# Design review of a minibinder for a PTS system IIA component

Target sequence: MQVTIGSPLAGVVVPLATVPDPVFAQEIVGPGVAVEPEGSDPVVVCAPVSGRVASLFPHAFAIQIPEGQTVLVHLGIDTVRLDGHGFDLQVAVGDVVEAGAPLIVWDASVTRAEGLATVCPVVALQGDPAHVGAAIPLGSSVTVGEPIVTWSLPSTRTTAESPHR

Starting binder sequence: GLKMKEEELRELAKELLGDEEEAEEVVEEVKKDARKFGIDEELALKAMIYILRYAKKFKIKGIREFLENIAKKAEEKGEIYKAIASVQ

Predicted structure:
Amino acid sequence: MQVTIGSPLAGVVVPLATVPDPVFAQEIVGPGVAVEPEGSDPVVVCAPVSGRVASLFPHAFAIQIPEGQTVLVHLGIDTVRLDGHGFDLQVAVGDVVEAGAPLIVWDASVTRAEGLATVCPVVALQGDPAHVGAAIPLGSSVTVGEPIVTWSLPSTRTTAESPHR
Amino acid sequence: GLKMKEEELRELAKELLGDEEEAEEVVEEVKKDARKFGIDEELALKAMIYILRYAKKFKIKGIREFLENIAKKAEEKGEIYKAIASVQ
Repeated sequence: MQVTIGSPLAGVVVPLATVPDPVFAQEIVGPGVAVEPEGSDPVVVCAPVSGRVASLFPHAFAIQIPEGQTVLVHLGIDTVRLDGHGFDLQVAVGDVVEAGAPLIVWDASVTRAEGLATVCPVVALQGDPAHVGAAIPLGSSVTVGEPIVTWSLPSTRTTAESPHR
Repeated sequence: GLKMKEEELRELAKELLGDEEEAEEVVEEVKKDARKFGIDEELALKAMIYILRYAKKFKIKGIREFLENIAKKAEEKGEIYKAIASVQ
């Protein structure tokens, strides 16, 4: 089974390894890509997958898909230091969202004014790198919802669930 | 200082692991890796504190396996500590 992760924002897909935070660049919390915002502010940041909002902060969120895997999106780097300034939440923890649903309205000019990077990691949280790959060439421009990451989940295990559900 | 970073790491690791002895092992392993790779011990401790703050923030599952994966990366020339230390 394969999960397709859509871009949460319009931008340029870049290697996760280039993000200026080793927790992301070294894949400590998982593999993925990053998206550098492109266009005007504010940025409307959208759900990369359908699921439940498992974690939510002004500058980051995690969506848990029904199969149990989690997708993490982090807006800019070190943006926790902004104490929510420039971020406007549209949802709450526990909400069920569809891919493409608006989650955070982000005035990235506030991030840039503080000298912080605006690149946004999109991470298959704790995913096996052997099963996570870019869905599009790195360097591509994308819009909200365009596939950027594929995540291959354990297959055939779903037939074991069918007899019992 | 060094002692303060040891205590900070110990407390954070204890919170995540739920076990004081395992938390102390985390502190000692980081210091051992720092000496092995010629990294300043205080910087290596700060790097692990930084990593574990992310683990707490994003509710990383299986914290022991997570730490084992970090230890594996550290065995590969100490790159993880050096990379994080360079941005601190």

The target was the N-acetylglucosamine-specific IIA component of a Glc-family PTS system from Micrococcales, or possibly one domain of it, and the binder was an 88-residue helical minibinder. All structures and binding effects described here were computed, and none was measured.

The site was largely hydrophobic. The target's Pro22, Val23 and Phe24 lay on a helix, Ile28 and Val29 on the following loop, and Phe57, Ala60 and Leu72 on strands. Asp21, Gln26, His59 and Gln126 offered polar partners. The binder met this surface with helix 3, the loop after it, and helices 4 and 5. Each step was compared with the working design, meaning the best design up to that point.

## The surface from target Asp21 to Ile28

Step 1 evaluated I80V, and the resulting binder was predicted to be about as tight as the starting design. Ile80, on binder helix 5, had rested against the target's Ile28, whereas the shorter valine only grazed Ile28 and Gln26. The binder's Lys73 gained a contact with Ile28, which may have made up the difference. The replacement was not kept.

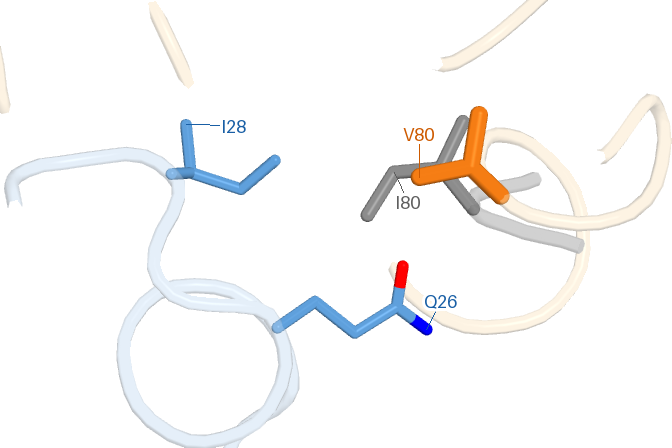
I80V beside target Gln26 and Ile28, with the old side chain in gray, the new one in orange and target residues in blue. Each close-up shows one of several predicted models, with close polar atoms joined by dashes; the description keeps to bonds found in a majority of the models.

In step 2, variant A83E was predicted to enhance affinity. Ala83, on binder helix 5, had touched the target's Pro22. The longer glutamate hydrogen-bonded to the target's Gln26, and binder Lys73 again gained contact with Ile28. A carboxylate is a good partner for a glutamine amide, so the new bond was a plausible source of the gain. A83E entered the working design.

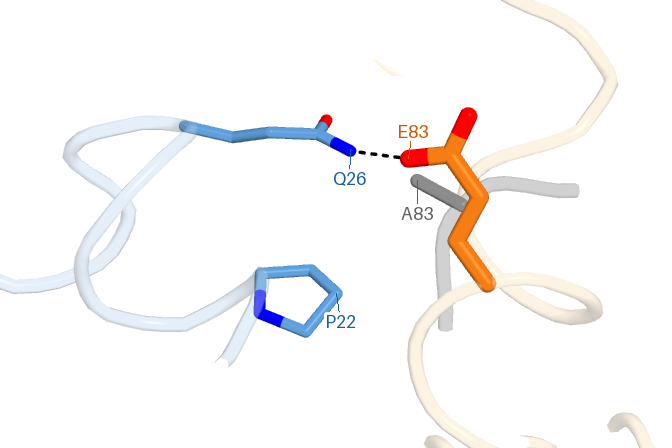
A83E with target Pro22 and Gln26.

In step 3, the computed effect of Y50N with V87M on binding was strongly negative. Tyr50, on binder helix 3, had hydrogen-bonded to the target's Asp21 and lain against Asp21 and Val23, but asparagine kept no stable contact. Met87, on helix 5, spread from the target's Pro22 onto Pro20 and Asp21 as well, while binder Lys73 left Ile28. Losing the tyrosine seemed the likelier cause, although neither replacement was tested alone. Both were dropped.

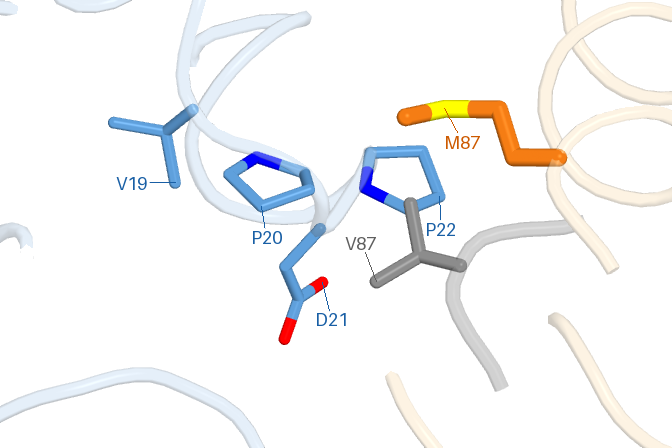
V87M with target Val19, Pro20, Asp21 and Pro22, the old binder overlaid on the variant's pose.

Once K73Q was introduced in step 4, the modelled interaction weakened. Lys73, on binder helix 4, had donated a hydrogen bond to the backbone of the target's Gln26 and leaned on Ile28. Glutamine only brushed these residues, probably because it lacked the reach of lysine. The working design kept Lys73.

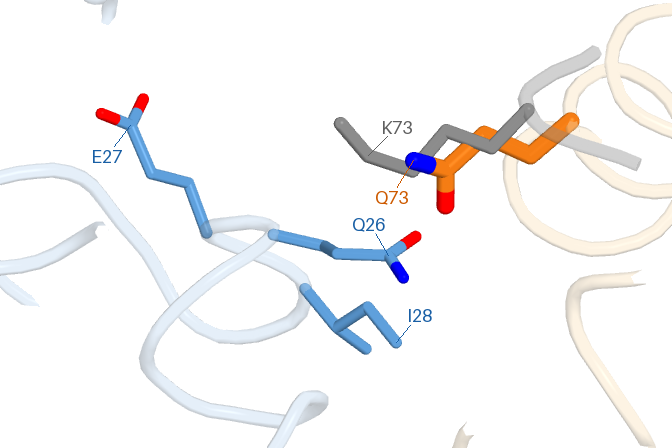
K73Q with target Gln26, Glu27 and Ile28.

Relative to the working design, K77Q in step 5 made the predicted interaction weaker. Lys77, in the binder loop between helices 4 and 5, had lain against the target's Gln26, and glutamine retained little of that contact. The lost packing may have accounted for the decline, and K77Q was set aside.

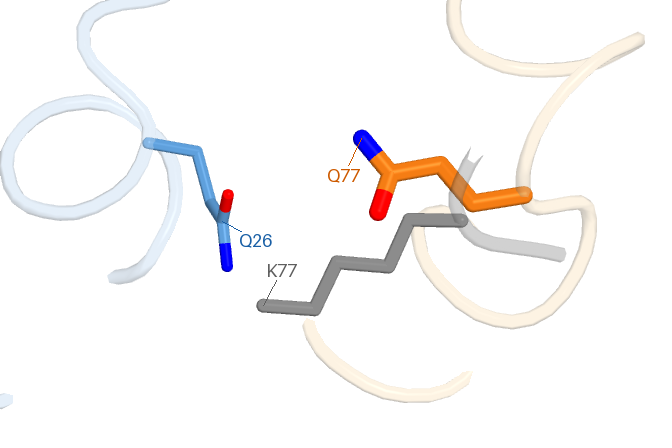
K77Q next to target Gln26.

## The target's strands and the neighbouring rim

Step 6 evaluated F58R with I80V, and the resulting binder was predicted to be far looser than the working design. Phe58, on binder helix 3, had covered the target's Phe57, Ala60 and Leu72, while Ile80 had met Gln26 and Ile28. The variant could not be placed reliably on the target and was discarded. Since I80V alone had changed little earlier, the likely cause was arginine bringing a charge into a nonpolar patch.

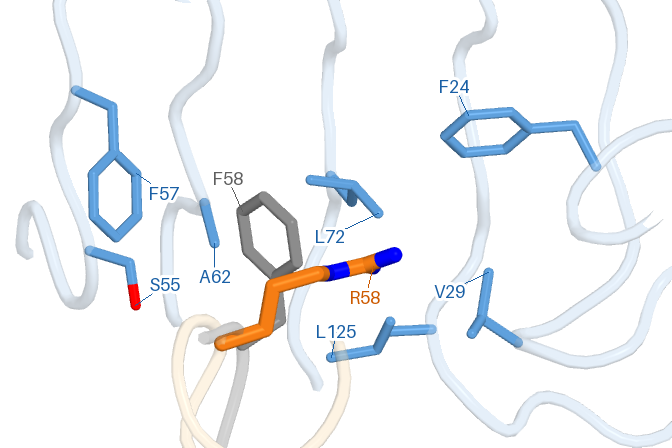
F58R overlaid on the earlier design's pose, among target residues including Phe24, Phe57, Leu72 and Leu125.

In step 7, the variant carrying K57M and I60L was computed to be affinity-enhancing. On binder helix 3, Met57 kept the contact that lysine had made with the target's Phe57 but gave up a hydrogen bond to His59. In the following loop, Leu60 stayed against the target's Leu125 and Gln126 but no longer reached Val29. Binder Lys73 also lost its contact with Ile28.

These contacts did not explain the gain, though an uncharged methionine may have been easier to bury beside an aromatic ring. Both replacements were carried forward, with their separate contributions unknown.

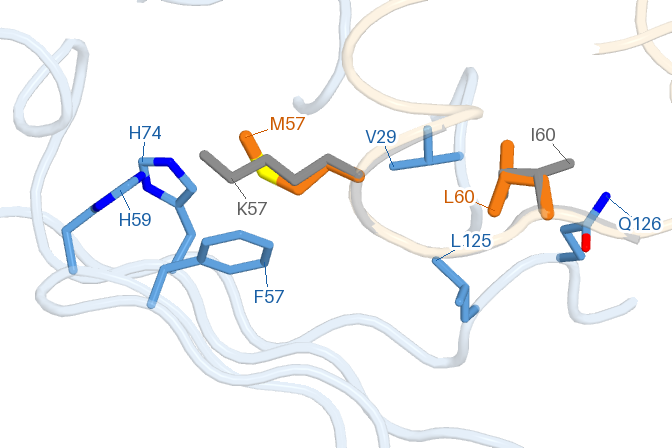
K57M and I60L with target Val29, Phe57, His59, His74, Leu125 and Gln126.

In step 8, the predicted effect of Y54F, F66L, K73E and K77E on binding was negative. Tyr54, on binder helix 3, had contacted the target's Val23 and Phe24, and phenylalanine added Val29 and Leu72. On helix 4, however, Leu66 hardly reached the target's Ile28, where Phe66 had rested, and Glu73 lost the hydrogen bond to the Gln26 backbone, which a carboxylate cannot donate. Position 77 had no lasting contact before or after. The helix 4 losses may have outweighed the added packing, and the set was rejected.

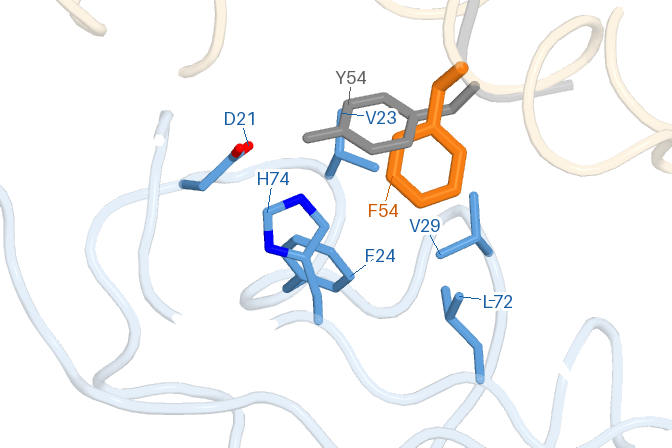
Y54F with target Asp21, Val23, Phe24, Val29, Leu72 and His74.

Once E24K, A71E, K77V and I80L were introduced in step 9, the modelled interaction strengthened. Binder positions 24, on helix 2, and 71, on helix 4, made no stable target contact in either form. Val77 lightly touched the target's Gln26, and Leu80 sat against Ile28 as isoleucine had. Elsewhere, binder Val87 gained contact with Asp21, while Glu83 lost its packing on Pro22 and its hydrogen bond to Gln26.

No single contact accounted for the improvement. Leucine's preference for helices or the rearranged surface charge might have helped. All four replacements joined the working design.

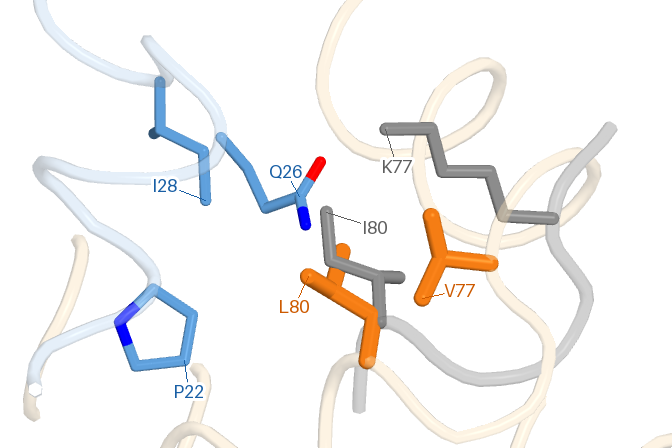
I80L and K77V with target Pro22, Gln26 and Ile28.

## The target loops at Ile28 and Leu125

Relative to the working design, I51L, L60A, F66A and Q88E in step 10 made the predicted interaction much weaker. The binder adopted a different pose, with position 51 on helix 3 moving from the target's Ile28 to Val29 and Gln126. Ala60 lost Leu125 and Gln126, Ala66 lost Ile28, and the terminal Glu88 lost faint contacts with Asp78 and Arg81. Cutting two large hydrophobic side chains back to methyl groups probably removed support for the earlier pose. None of the four was kept.

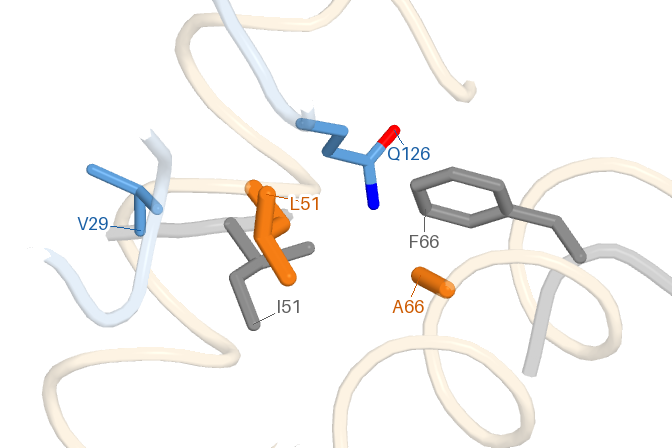
I51L and F66A with target Val29 and Gln126, the old binder overlaid on the variant's pose.

Step 11 evaluated L60D with F66W, and the binder was expected to hold the target far more loosely than the working design did. No dependable pose emerged, so the new contacts were unknown. Aspartate put a charge where binder Leu60 had met the target's Leu125, and tryptophan may have been too bulky for the place of Phe66 beside Ile28. Either could have been responsible, and both were dropped.

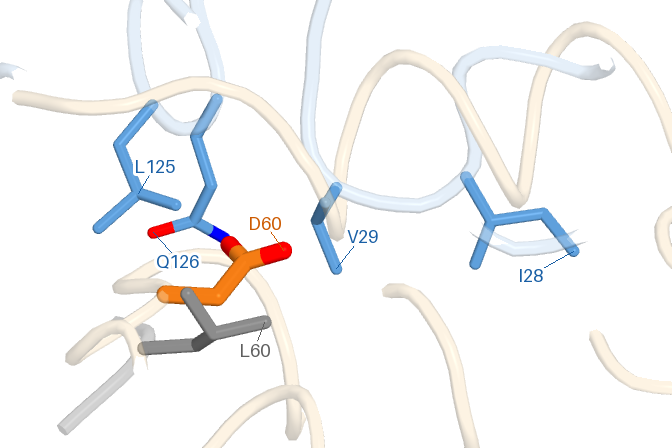
L60D overlaid on the earlier design's pose, with target Ile28, Val29, Leu125 and Gln126.

## The binder's helical faces around target Asp21 and Pro22

In step 12, the variant combining Y50W, Y54Q, K59E and K73R was predicted to lower affinity sharply. In the working design, binder Tyr50 had hydrogen-bonded to the target's Asp21 and Tyr54 to His74, with their rings covering Val23 and Phe24 between them. Binder Lys59 had skimmed Ala54 and Ser55, and Lys73 had rested on Gln26. The variant's placement was too uncertain to read contacts from. Disturbing both tyrosines was a reasonable but unproven explanation, and the working design stayed unchanged.

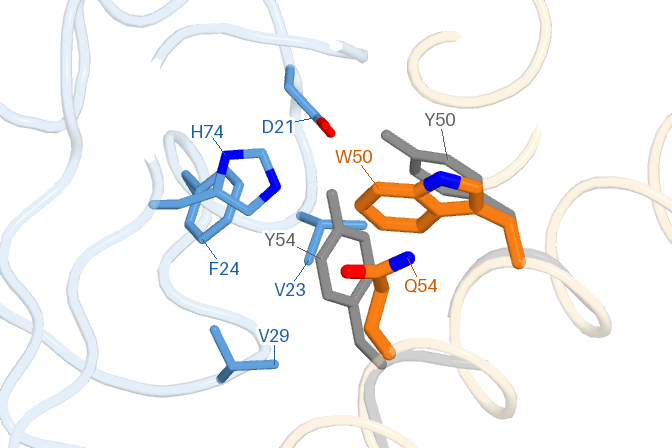
Y50W and Y54Q overlaid on the earlier design's pose, with target Asp21, Val23, Phe24, Val29 and His74.

In step 13, the computed effect of I70L with E83V on binding was negative. Both improved on marginal contacts, with Leu70 on binder helix 4 settling against the target's Ile28 and Val83 against Pro22. The pose shifted, however, and binder Met57 lost a backbone hydrogen bond to the target's Ser55. Closer packing on one side apparently came at the expense of the other, and the pair was not retained.

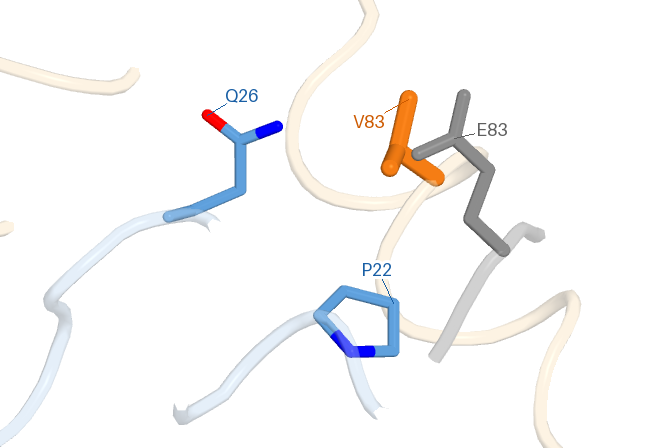
E83V with target Pro22 and Gln26.

Once K59L and V87T were introduced in step 14, the predicted interaction weakened greatly. Binder Val87 had lain against the target's Asp21 and Asp78, and Lys59, in the loop after helix 3, had only brushed Ala54 and Ser55. The variant took a different pose in which neither new residue held a contact. Threonine's polarity or a hydrophobic residue in the loop could have disfavoured the earlier arrangement, but the two were not separated. Both were discarded.

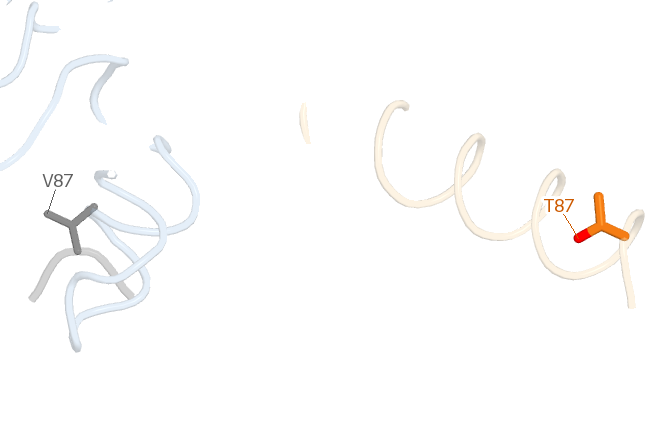
V87T with the old binder overlaid on the variant's pose and no target residue near enough to draw.

## The binder's loop and supporting helices

Relative to the working design, A74V in step 15 made the modelled interaction far weaker. Ala74, on binder helix 4, had no stable target contact, yet the variant had no reliable pose. Direct contacts therefore offered no explanation. A larger, branched side chain may have crowded the binder's own helices, and alanine was retained.

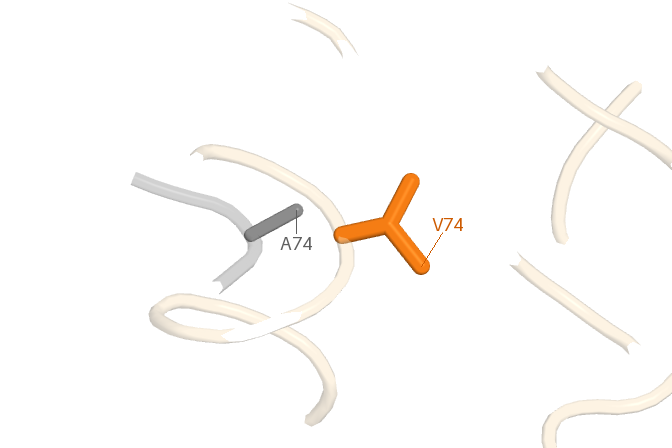
A74V overlaid on the earlier design's pose, with no target residue near enough to draw.

Step 16 evaluated L60W with K61R, and the resulting binder was predicted to be much looser than the working design. Binder Leu60 had fitted against the target's Leu125 and Gln126, and Lys61 had made a backbone hydrogen bond to Gln126. The variant sat differently and lost all these contacts. Arginine could in principle have made the same backbone bond, so the bulk of tryptophan was the stronger suspect. Neither replacement was kept.

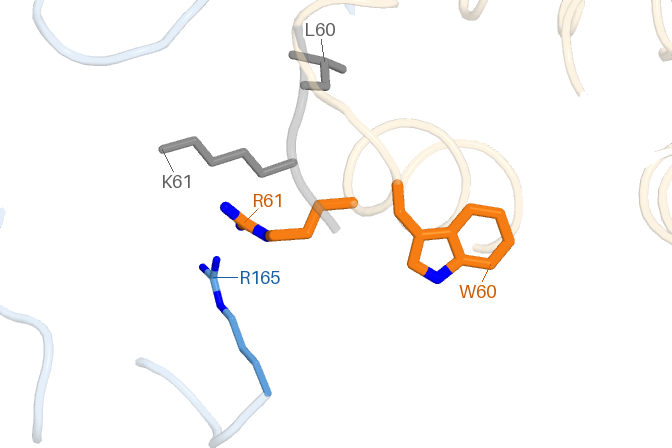
L60W and K61R with target Arg165, the old binder overlaid on the variant's pose.

In step 17, variant A85G was computed to be affinity-lowering. Neither residue at this position on binder helix 5 held a target contact. Nearby Val87 lost its contact with the target's Asp21, although binder Tyr54 gained a hydrogen bond to that residue. Glycine tends to destabilize helices and may have loosened the end of this one. The replacement was rejected.

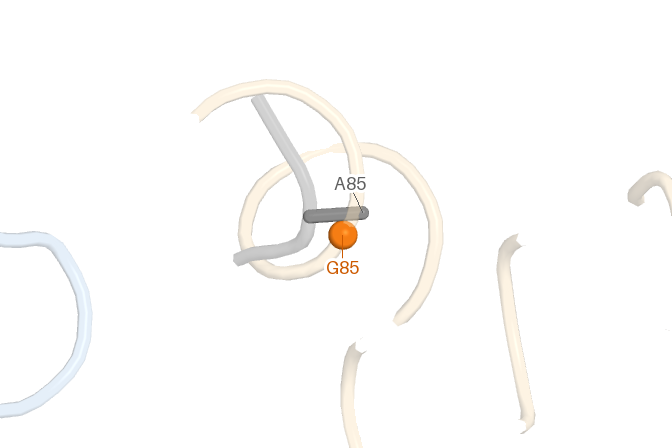
A85G with the old binder overlaid on the variant's pose and no target residue near enough to draw.

## The whole interface

The best design came from step 9 and carried E24K, K57M, I60L, A71E, K77V, I80L and A83E. It was predicted to bind far better than the starting design, and its interface was modelled with confidence.

Final binder sequence: GLKMKEEELRELAKELLGDEEEAKEVVEEVKKDARKFGIDEELALKAMIYILRYAKMFKLKGIREFLENIEKKAEEVGELYKEIASVQ

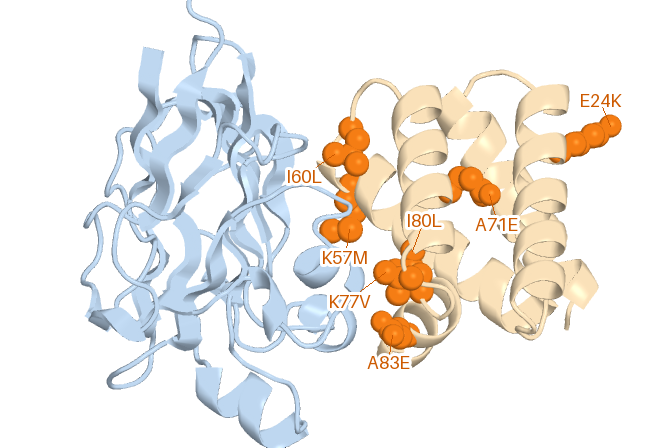
The final complex, with the target in pale blue, the binder in pale orange and side chains that differ from the start as orange spheres.

The predictions favoured an aromatic face on binder helix 3. Tyr50 and Tyr54 covered the target's Val23 and Phe24 while hydrogen-bonding to Asp21 and His74, and Phe58 lay on Phe57, Ala60 and Leu72. Met57 and Leu60 were favoured as a pair, with the medium-sized hydrophobic residue at 60 meeting the target's Leu125 and Lys61 making a backbone bond to Gln126. Binder Ile51, Phe66 and Leu80 enclosed the target's Ile28, while Ile84 and Val87 extended the nonpolar face towards Pro22 and Asp21. Near the target's Gln26, lysine was preferred to glutamine at 73 and glutamate to alanine at 83, although neither hydrogen bond persisted in the final model.

The predictions argued against valine at binder position 74 and glycine at 85, even though neither position had a steady hold on the target. On the less direct evidence of combined replacements, they also disfavoured charge at 58 or 60, very small or very bulky residues at 60 and 66, and the loss of either tyrosine. Added local packing was not enough when contacts elsewhere gave way, so the favoured binder engaged the target's helix, loops and strands together.